Target, a bacterial Rieske domain-containing protein: MHATALCPLNDLCNGTIGSAFLENGRRIAIYHVDGNVYATDDRCTHGDASLADEGSLEGHTVECGLHLGAFDVRTGAATSAPCVHAIKTYPVEVRDGQVWLSAEAAACDAT

Starting antibody Fv, with VH and VL each numbered sequentially: VH: QVQLVQSGAEVKKPGASVKVSCKASGYTFINYVINWMRQAPGQGLEWMGWIRVYNGDTTYADKFQGRVTFTLDTSISTAYMELSRLRSDDTAVYYCARSNPFNGPFLYWGQGTLVTVSS VL: DVVMTQSPLSLPVTLGQPASISCRSSQSLVRGRGNRKLHWYLQKPGQSPQLLIYLASNRASGVPDRFSGSGSGTDFTLKISRVEAEDVGVYYCMQTLDSRPTFGQGTKLEIK

This is the structural model for those sequences.
Amino acid sequence: MHATALCPLNDLCNGTIGSAFLENGRRIAIYHVDGNVYATDDRCTHGDASLADEGSLEGHTVECGLHLGAFDVRTGAATSAPCVHAIKTYPVEVRDGQVWLSAEAAACDAT
Amino acid sequence: QVQLVQSGAEVKKPGASVKVSCKASGYTFINYVINWMRQAPGQGLEWMGWIRVYNGDTTYADKFQGRVTFTLDTSISTAYMELSRLRSDDTAVYYCARSNPFNGPFLYWGQGTLVTVSS
Amino acid sequence: DVVMTQSPLSLPVTLGQPASISCRSSQSLVRGRGNRKLHWYLQKPGQSPQLLIYLASNRASGVPDRFSGSGSGTDFTLKISRVEAEDVGVYYCMQTLDSRPTFGQGTKLEIK
């Protein structure tokens, strides 16, 4: 069972958002918050905005660049108006200075 | 460790073209953006544009639109910048730098490539 | 494009004294809930630029704590609390408000 290395932690400055591609071609956003990492789908669920390219991260909240939605990066829960759906999260961890996608998450996305 | 290693210095005549390479190592090339900058002798830094590695999308600074082309060879983790119809005021050190996202800080820079344009 | 203006352009400083560099933008560099899209670089003589401060006030890894950044909106400041000989070089601010970054003109710091 393979965990997938996404990037070194040092590549992702604290308080910033990075990106990576999963094996199926799906782009994810990766968040560094005070030594912890989180990941979600890159596309905002309200529109076509990229969270990695256009989002703003404050604490554990990422805001879409067009102010169309905000999410808790830990849970994917939407924190804006009732019409905004939660965003999918991906289990990631820091191990040996690297950000890893868990093998369980990589295997689960088989639809 | 992340490295960006650029090709060596070039001397060109006006009207020629130059192609500078930027070989990346120590990271997953397709996850990032390569920016290109230049710096004329005694002058400041000037952004020329970027290329998004995973799909090849480019944005060029207006000043260089029509003269600059960014390309990739992902099989060797290398980005290229080609500047055509060279003029003497194109004499500069040319840099590549990696970013992620494309509108974030430039954390890693290549060592620079001096291009001299003279008769 | 966003115009970035630095002052001063030349900054002679006595060793051990503080230094301050201003960077002003033609439009606000704040996105979202206060995310400030302004970064500082140092280019030491004969070297490539290196990141010092990102998102206005965060020190990059390995940058000494004598460097600090502050500001918001259109007005940003880089401070060095005690200048050392290794701080000599040209300092640039850079904005990344959108997909078209721009640099300030640079501030040359010299020991007098």

All structures and binding outcomes here were predicted by computation, and none was measured.

Upon mutation of VH proline 105 to leucine, in CDR-H3, the complex was predicted to form more readily. Proline had made no steady contact, whereas leucine packed against target Cys13, as VH Leu107 now did too. This hydrophobic packing probably outweighed the lost hydrogen bond from VH Tyr108 to target Asp11. The mutant became the reference, the design on which further mutations were built and judged.

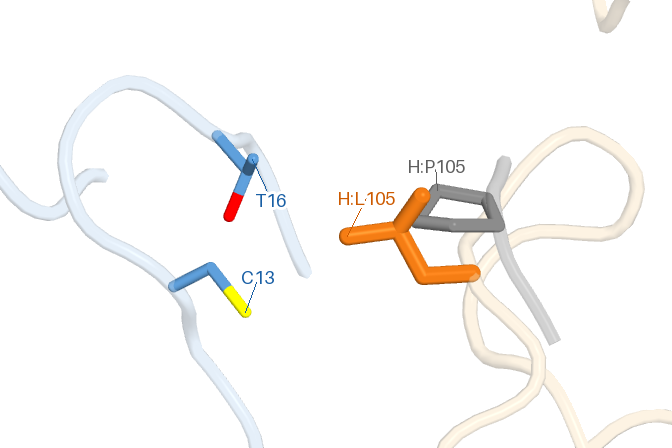
VH proline 105 to leucine, with the old side chain gray, the new one orange, and target Cys13 and Thr16 blue. The close-ups each come from a single predicted structure, whose polar contacts are dashed; a bond that most other predictions lack is treated as absent in the text.

With VL arginine 33 and glycine 34 both changed to asparagine, predicted binding was far weaker than the reference's. Both CDR-L1 asparagines made backbone hydrogen bonds to target Glu58. These apparently could not replace the arginine's salt bridge to target Glu63 and the lost CDR-H3 hydrogen bonds to target Ser19 and Asp53.

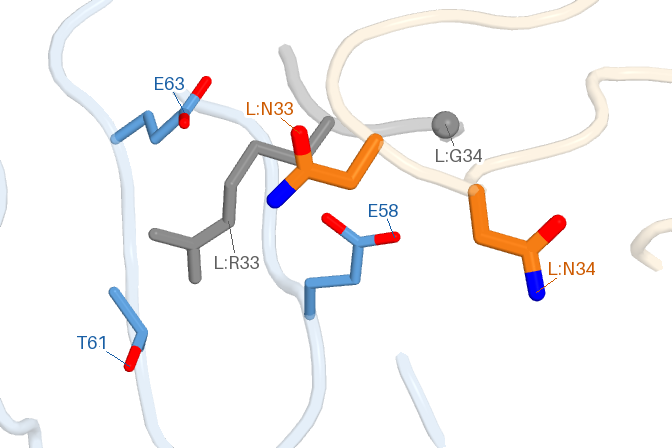
VL arginine 33 and glycine 34 to asparagine, near target Glu58, Thr61 and Glu63.

Changing VH tyrosine 32 to lysine, VH tyrosine 108 to leucine and VL arginine 31 to threonine greatly destabilized the modelled complex. VH Tyr32 had hydrogen-bonded to target Asp11, with VH Tyr108 nearby. The mutant could not be placed reliably on the target, so the cause remained unclear.

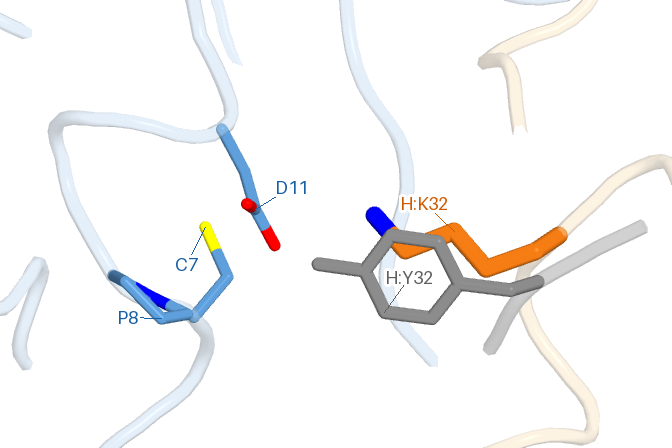
VH tyrosine 32 to lysine, near target Cys7, Pro8 and Asp11.

Upon mutation of VH proline 101 to serine, VL arginine 33 to asparagine and VL asparagine 58 to lysine, the complex was expected to form more readily. VH Ser101 kept contact with target Asp53 but not Ala52. VL Asn33 traded the salt bridge to target Glu63 for hydrogen bonds to the side chain and backbone of target Ser56, while VL Lys58 only grazed target Asn14. No mutation could be credited alone, and all three entered the reference.

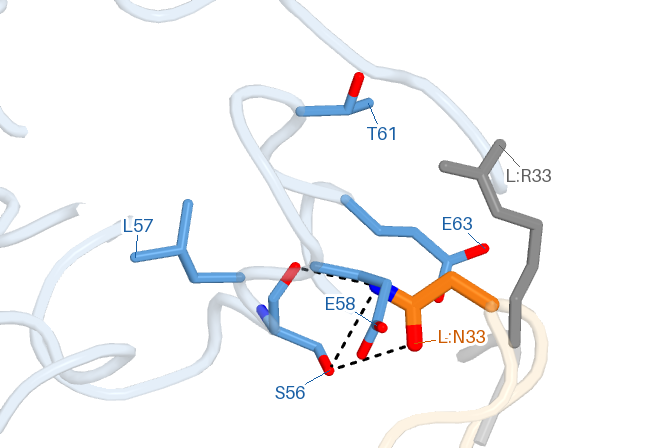
VL arginine 33 to asparagine, near target Ser56, Glu58 and Glu63.

The mutant combining VH asparagine 100 to threonine and VH phenylalanine 102 to proline was predicted to bind about as well as the reference. Threonine hydrogen-bonded to the target backbone at Ile17 instead of Asp11, and proline retained packing on target Asp53, suggesting that a large aromatic ring was dispensable there. The reference stayed unchanged.

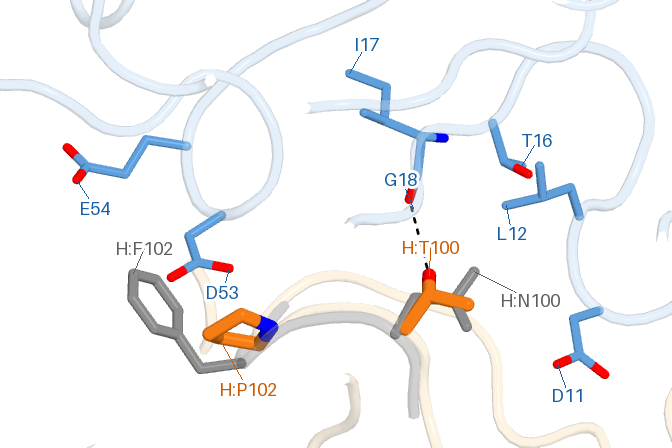
VH asparagine 100 to threonine and phenylalanine 102 to proline, near target Asp11, Ile17 and Asp53.

Changing VL glycine 32 to glutamate left the computed stability about the same. Glycine had only brushed target Glu63. Glutamate gained a hydrogen bond to target His67 but brought its negative charge close to Glu63, so the effects may have cancelled. It was not kept.

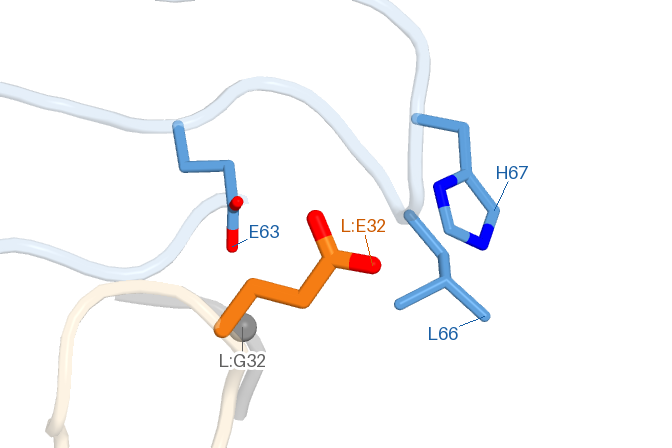
VL glycine 32 to glutamate, near target Glu63, Leu66 and His67.

Upon mutation of VH arginine 52 to lysine and VL tyrosine 54 to phenylalanine, the complex was predicted to form less readily. Lysine preserved the CDR-H2 salt bridge to target Asp53. Phenylalanine, lacking the framework tyrosine's hydroxyl, lost the hydrogen bond to the backbone of target Asn14 and the packing on Thr16. That was a plausible cause, although the lysine could also have contributed.

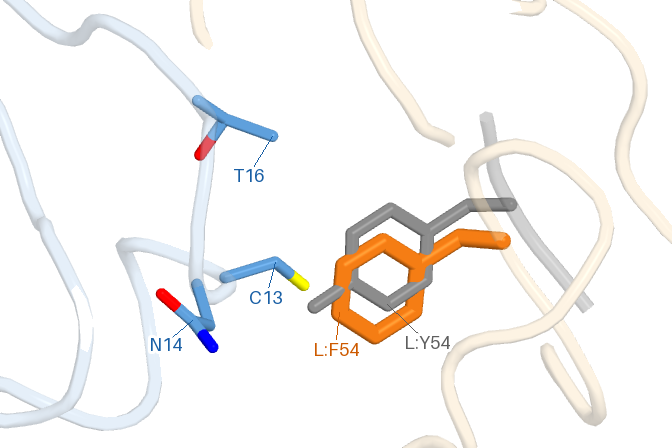
VL tyrosine 54 to phenylalanine, near target Cys13, Asn14 and Thr16.

The mutant pairing VH arginine 52 to tyrosine with VL tyrosine 54 to leucine had far weaker predicted binding than the reference. VH Tyr52 reached target Phe21 and Arg27 but gave up the Asp53 salt bridge, and VL Leu54 touched only target Cys13. Removing a polar anchor from each chain probably cost more than the new contacts returned.

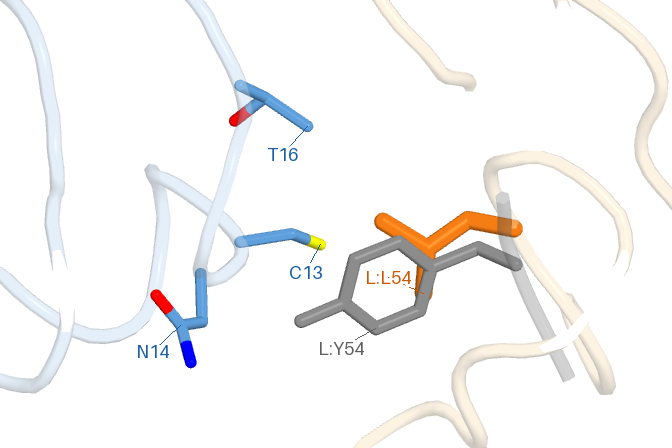
VL tyrosine 54 to leucine, near target Cys13, Asn14 and Thr16.

Changing VL glycine 32 to tyrosine and VL asparagine 35 to phenylalanine strongly destabilized the modelled complex. The tyrosine lay against target Glu63, and the phenylalanine against target Leu57 and Glu58. However, the hydrogen bonds from VL Asn35 to target Ser56, Leu57 and Glu58 disappeared, suggesting that this strand was better served by a small amide than by aromatic bulk.

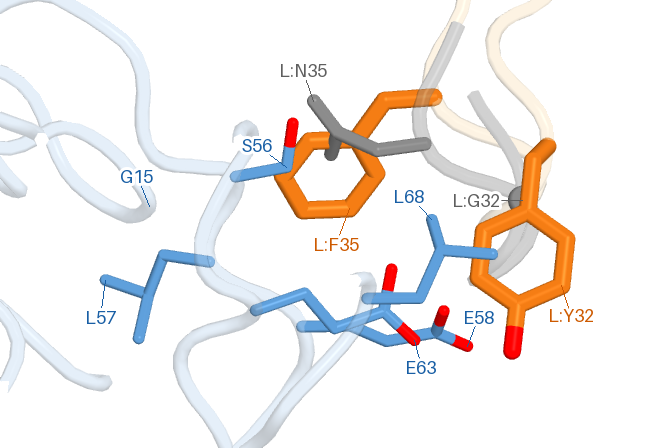
VL glycine 32 to tyrosine and asparagine 35 to phenylalanine, near target Ser56, Leu57, Glu58 and Glu63.

Upon mutation of VH arginine 52 to aspartate, the complex was expected to form far less readily. Arginine had bridged to target Asp53 despite the like charge of target Arg27 nearby. Aspartate found no steady partner, not even Arg27. This single mutation suggested that the position needed a long, positive side chain to complement Asp53.

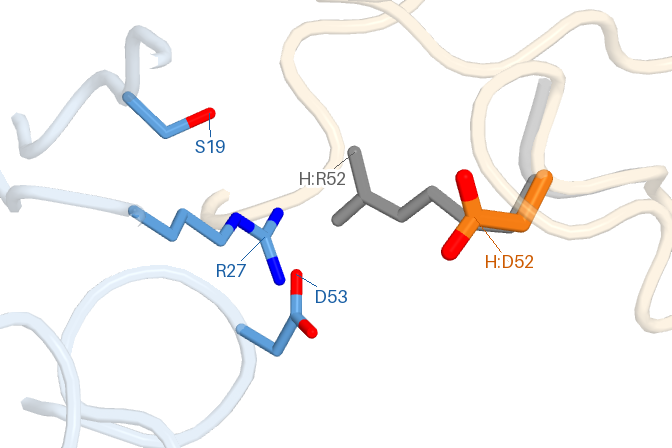
VH arginine 52 to aspartate, near target Ser19, Arg27 and Asp53.

With VH arginine 98 changed to asparagine and VL lysine 37 to tyrosine, predicted binding was weaker than the reference's. VL Tyr37 gained a hydrogen bond to target Ser56, but the short, neutral VH Asn98 lost the salt bridge to target Asp11. That loss was a likely contributor, alongside lost contacts elsewhere in CDR-L1.

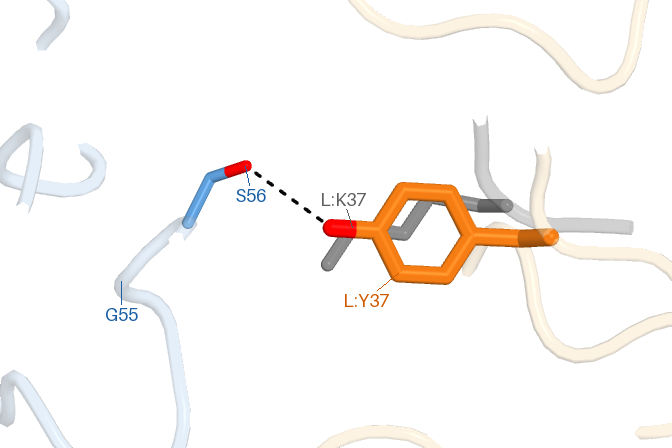
VL lysine 37 to tyrosine, near target Gly55 and Ser56.

Changing VL arginine 31 to histidine left the modelled complex about as stable as before. Histidine preserved the packing on target Ser56 and added contact with target Glu63, so arginine did not appear essential in this setting. The reference was retained.

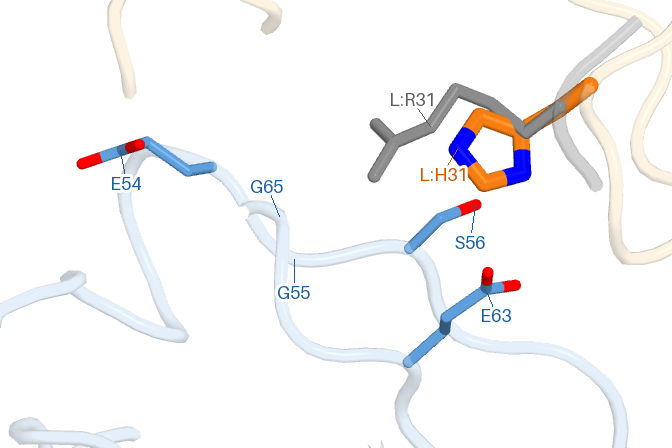
VL arginine 31 to histidine, near target Ser56 and Glu63.

Upon mutation of VH leucine 105 to aspartate, VL arginine 31 to threonine and VL asparagine 35 to histidine, the complex was predicted to form far less readily. No dependable binding arrangement emerged, so the new contacts were unknown. Possible causes included putting a charge where leucine had covered target Cys13 and disturbing the hydrogen bonds of VL Asn35.

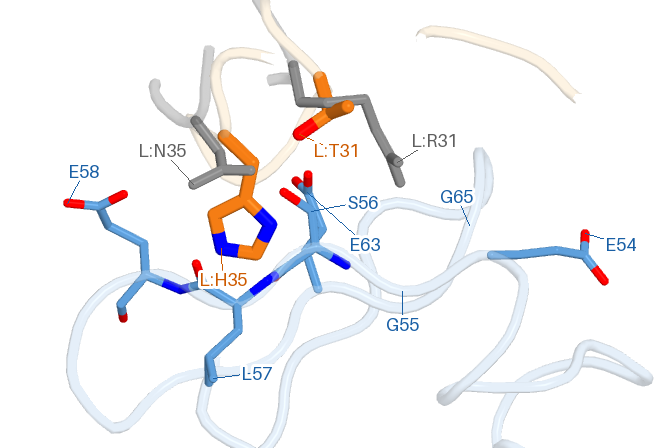
VL arginine 31 to threonine and asparagine 35 to histidine, laid onto the reference's pose near target Ser56, Leu57 and Glu58.

The mutant combining VH phenylalanine 102 to proline and VL glycine 34 to asparagine was predicted to bind more tightly than the reference. Proline kept contact with target Asp53 but not Glu54. Where glycine had made no steady contact, VL Asn34 formed a backbone hydrogen bond to target Glu58, and VL Asn33 shifted its backbone bonding from target Ser56 to Glu58. Better pairing along this strand may have helped, though neither mutation was tested alone. This mutant became the reference.

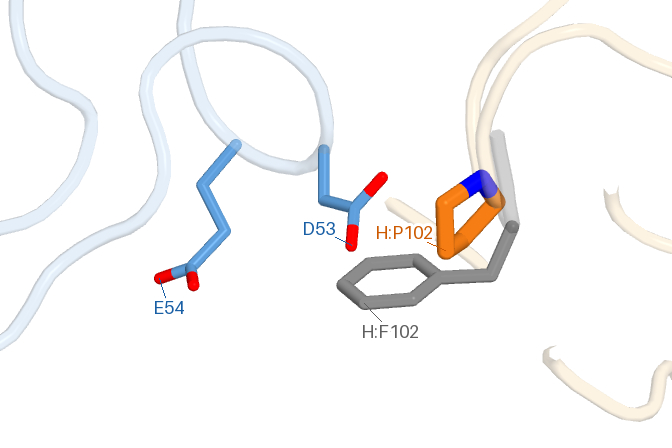
VH phenylalanine 102 to proline, near target Asp53 and Glu54.

Changing VH serine 101 back to proline destabilized the modelled complex. Proline packed against target Ala52 and Asp53, which serine now only skimmed, and VH Asn100 regained hydrogen bonds to target Ser19. Yet VH Ile30 and VH Arg52 lost their packing on target Phe21 and Asp53, respectively. A stiffer loop may have shifted its neighbours, but these mixed changes gave no clear explanation.

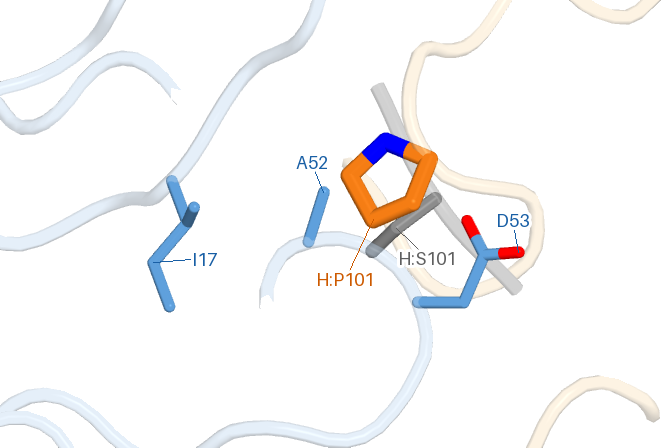
VH serine 101 to proline, near target Ile17, Ala52 and Asp53.

Upon mutation of VH serine 101 to proline together with VH glycine 104 to serine, the complex was expected to form far less readily. The contacts changed as with proline alone, and neither residue at VH 104 steadily touched the target. Contacts therefore did not explain the extra penalty, which perhaps reflected a loop shape that needed glycine's flexibility.

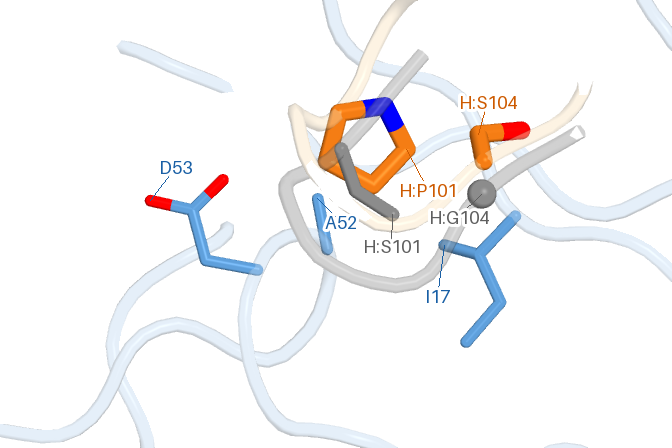
VH serine 101 to proline and glycine 104 to serine, near target Ile17, Ala52 and Asp53.

With VH tyrosine 54 changed to tryptophan, VH asparagine 103 to tyrosine and VL lysine 58 to tyrosine, predicted binding was far weaker than the reference's. VH Trp54 still rested on target Phe21 and Arg27, VH Tyr103 gained packing on target Asp53 and Glu54, and VL Tyr58 remained peripheral. VH Ile30 and VH Arg52 again lost packing, perhaps because the larger rings altered how VH sat.

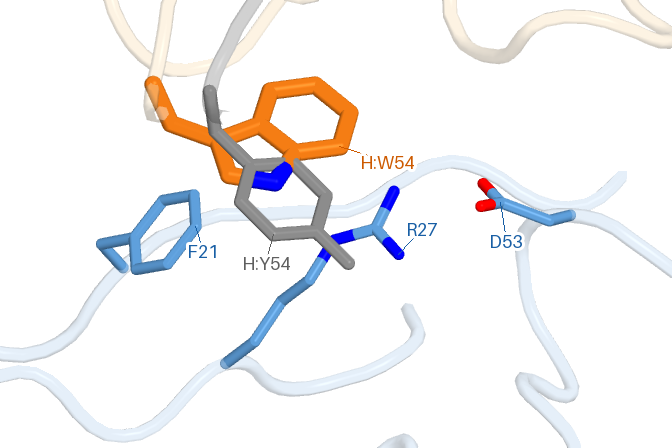
VH tyrosine 54 to tryptophan, near target Phe21, Arg27 and Asp53.

The best design carried VH Ser101, Pro102 and Leu105 with VL Asn33, Asn34 and Lys58, and its predicted binding was far better than the starting antibody's.

Its sequence was: VH: QVQLVQSGAEVKKPGASVKVSCKASGYTFINYVINWMRQAPGQGLEWMGWIRVYNGDTTYADKFQGRVTFTLDTSISTAYMELSRLRSDDTAVYYCARSNSPNGLFLYWGQGTLVTVSS VL: DVVMTQSPLSLPVTLGQPASISCRSSQSLVRGNNNRKLHWYLQKPGQSPQLLIYLASKRASGVPDRFSGSGSGTDFTLKISRVEAEDVGVYYCMQTLDSRPTFGQGTKLEIK

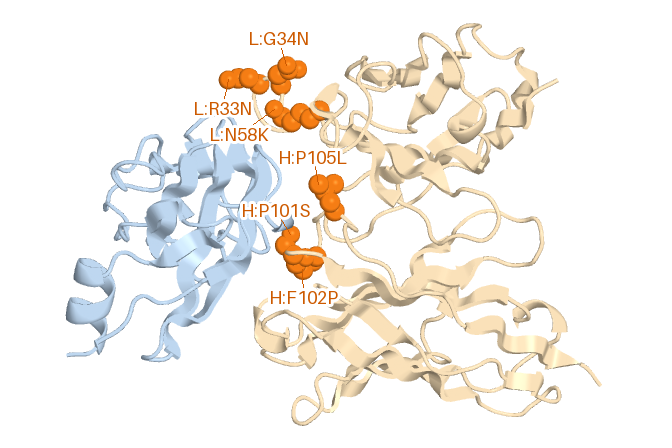
The final complex, with the target pale blue, the antibody pale orange and side chains that differ from the start as orange spheres.

Overall, the predictions favored positive side chains facing the target's two aspartates: VH Arg52 at Asp53, and VH Arg98 at Asp11, supported by hydrogen bonds from VH Tyr32 and Tyr108. They favored hydrophobic cover for target Cys13, notably from VH Leu105, and a tyrosine at VL 54 to reach the backbone of target Asn14. Along target Ser56 to Glu58, they favored small hydrogen-bonding residues, namely asparagines at VL 33 to 35. That preference depended on context, since VL Asn33 and Asn34 together had fared far worse before the other mutations were present.

Within CDR-H3, the predictions favored serine over proline at VH 101 and, less certainly, glycine at VH 104. They disfavored a negative charge at VH 52, combinations that removed polar anchors, and combinations that added aromatic bulk, even when the new rings made contacts of their own.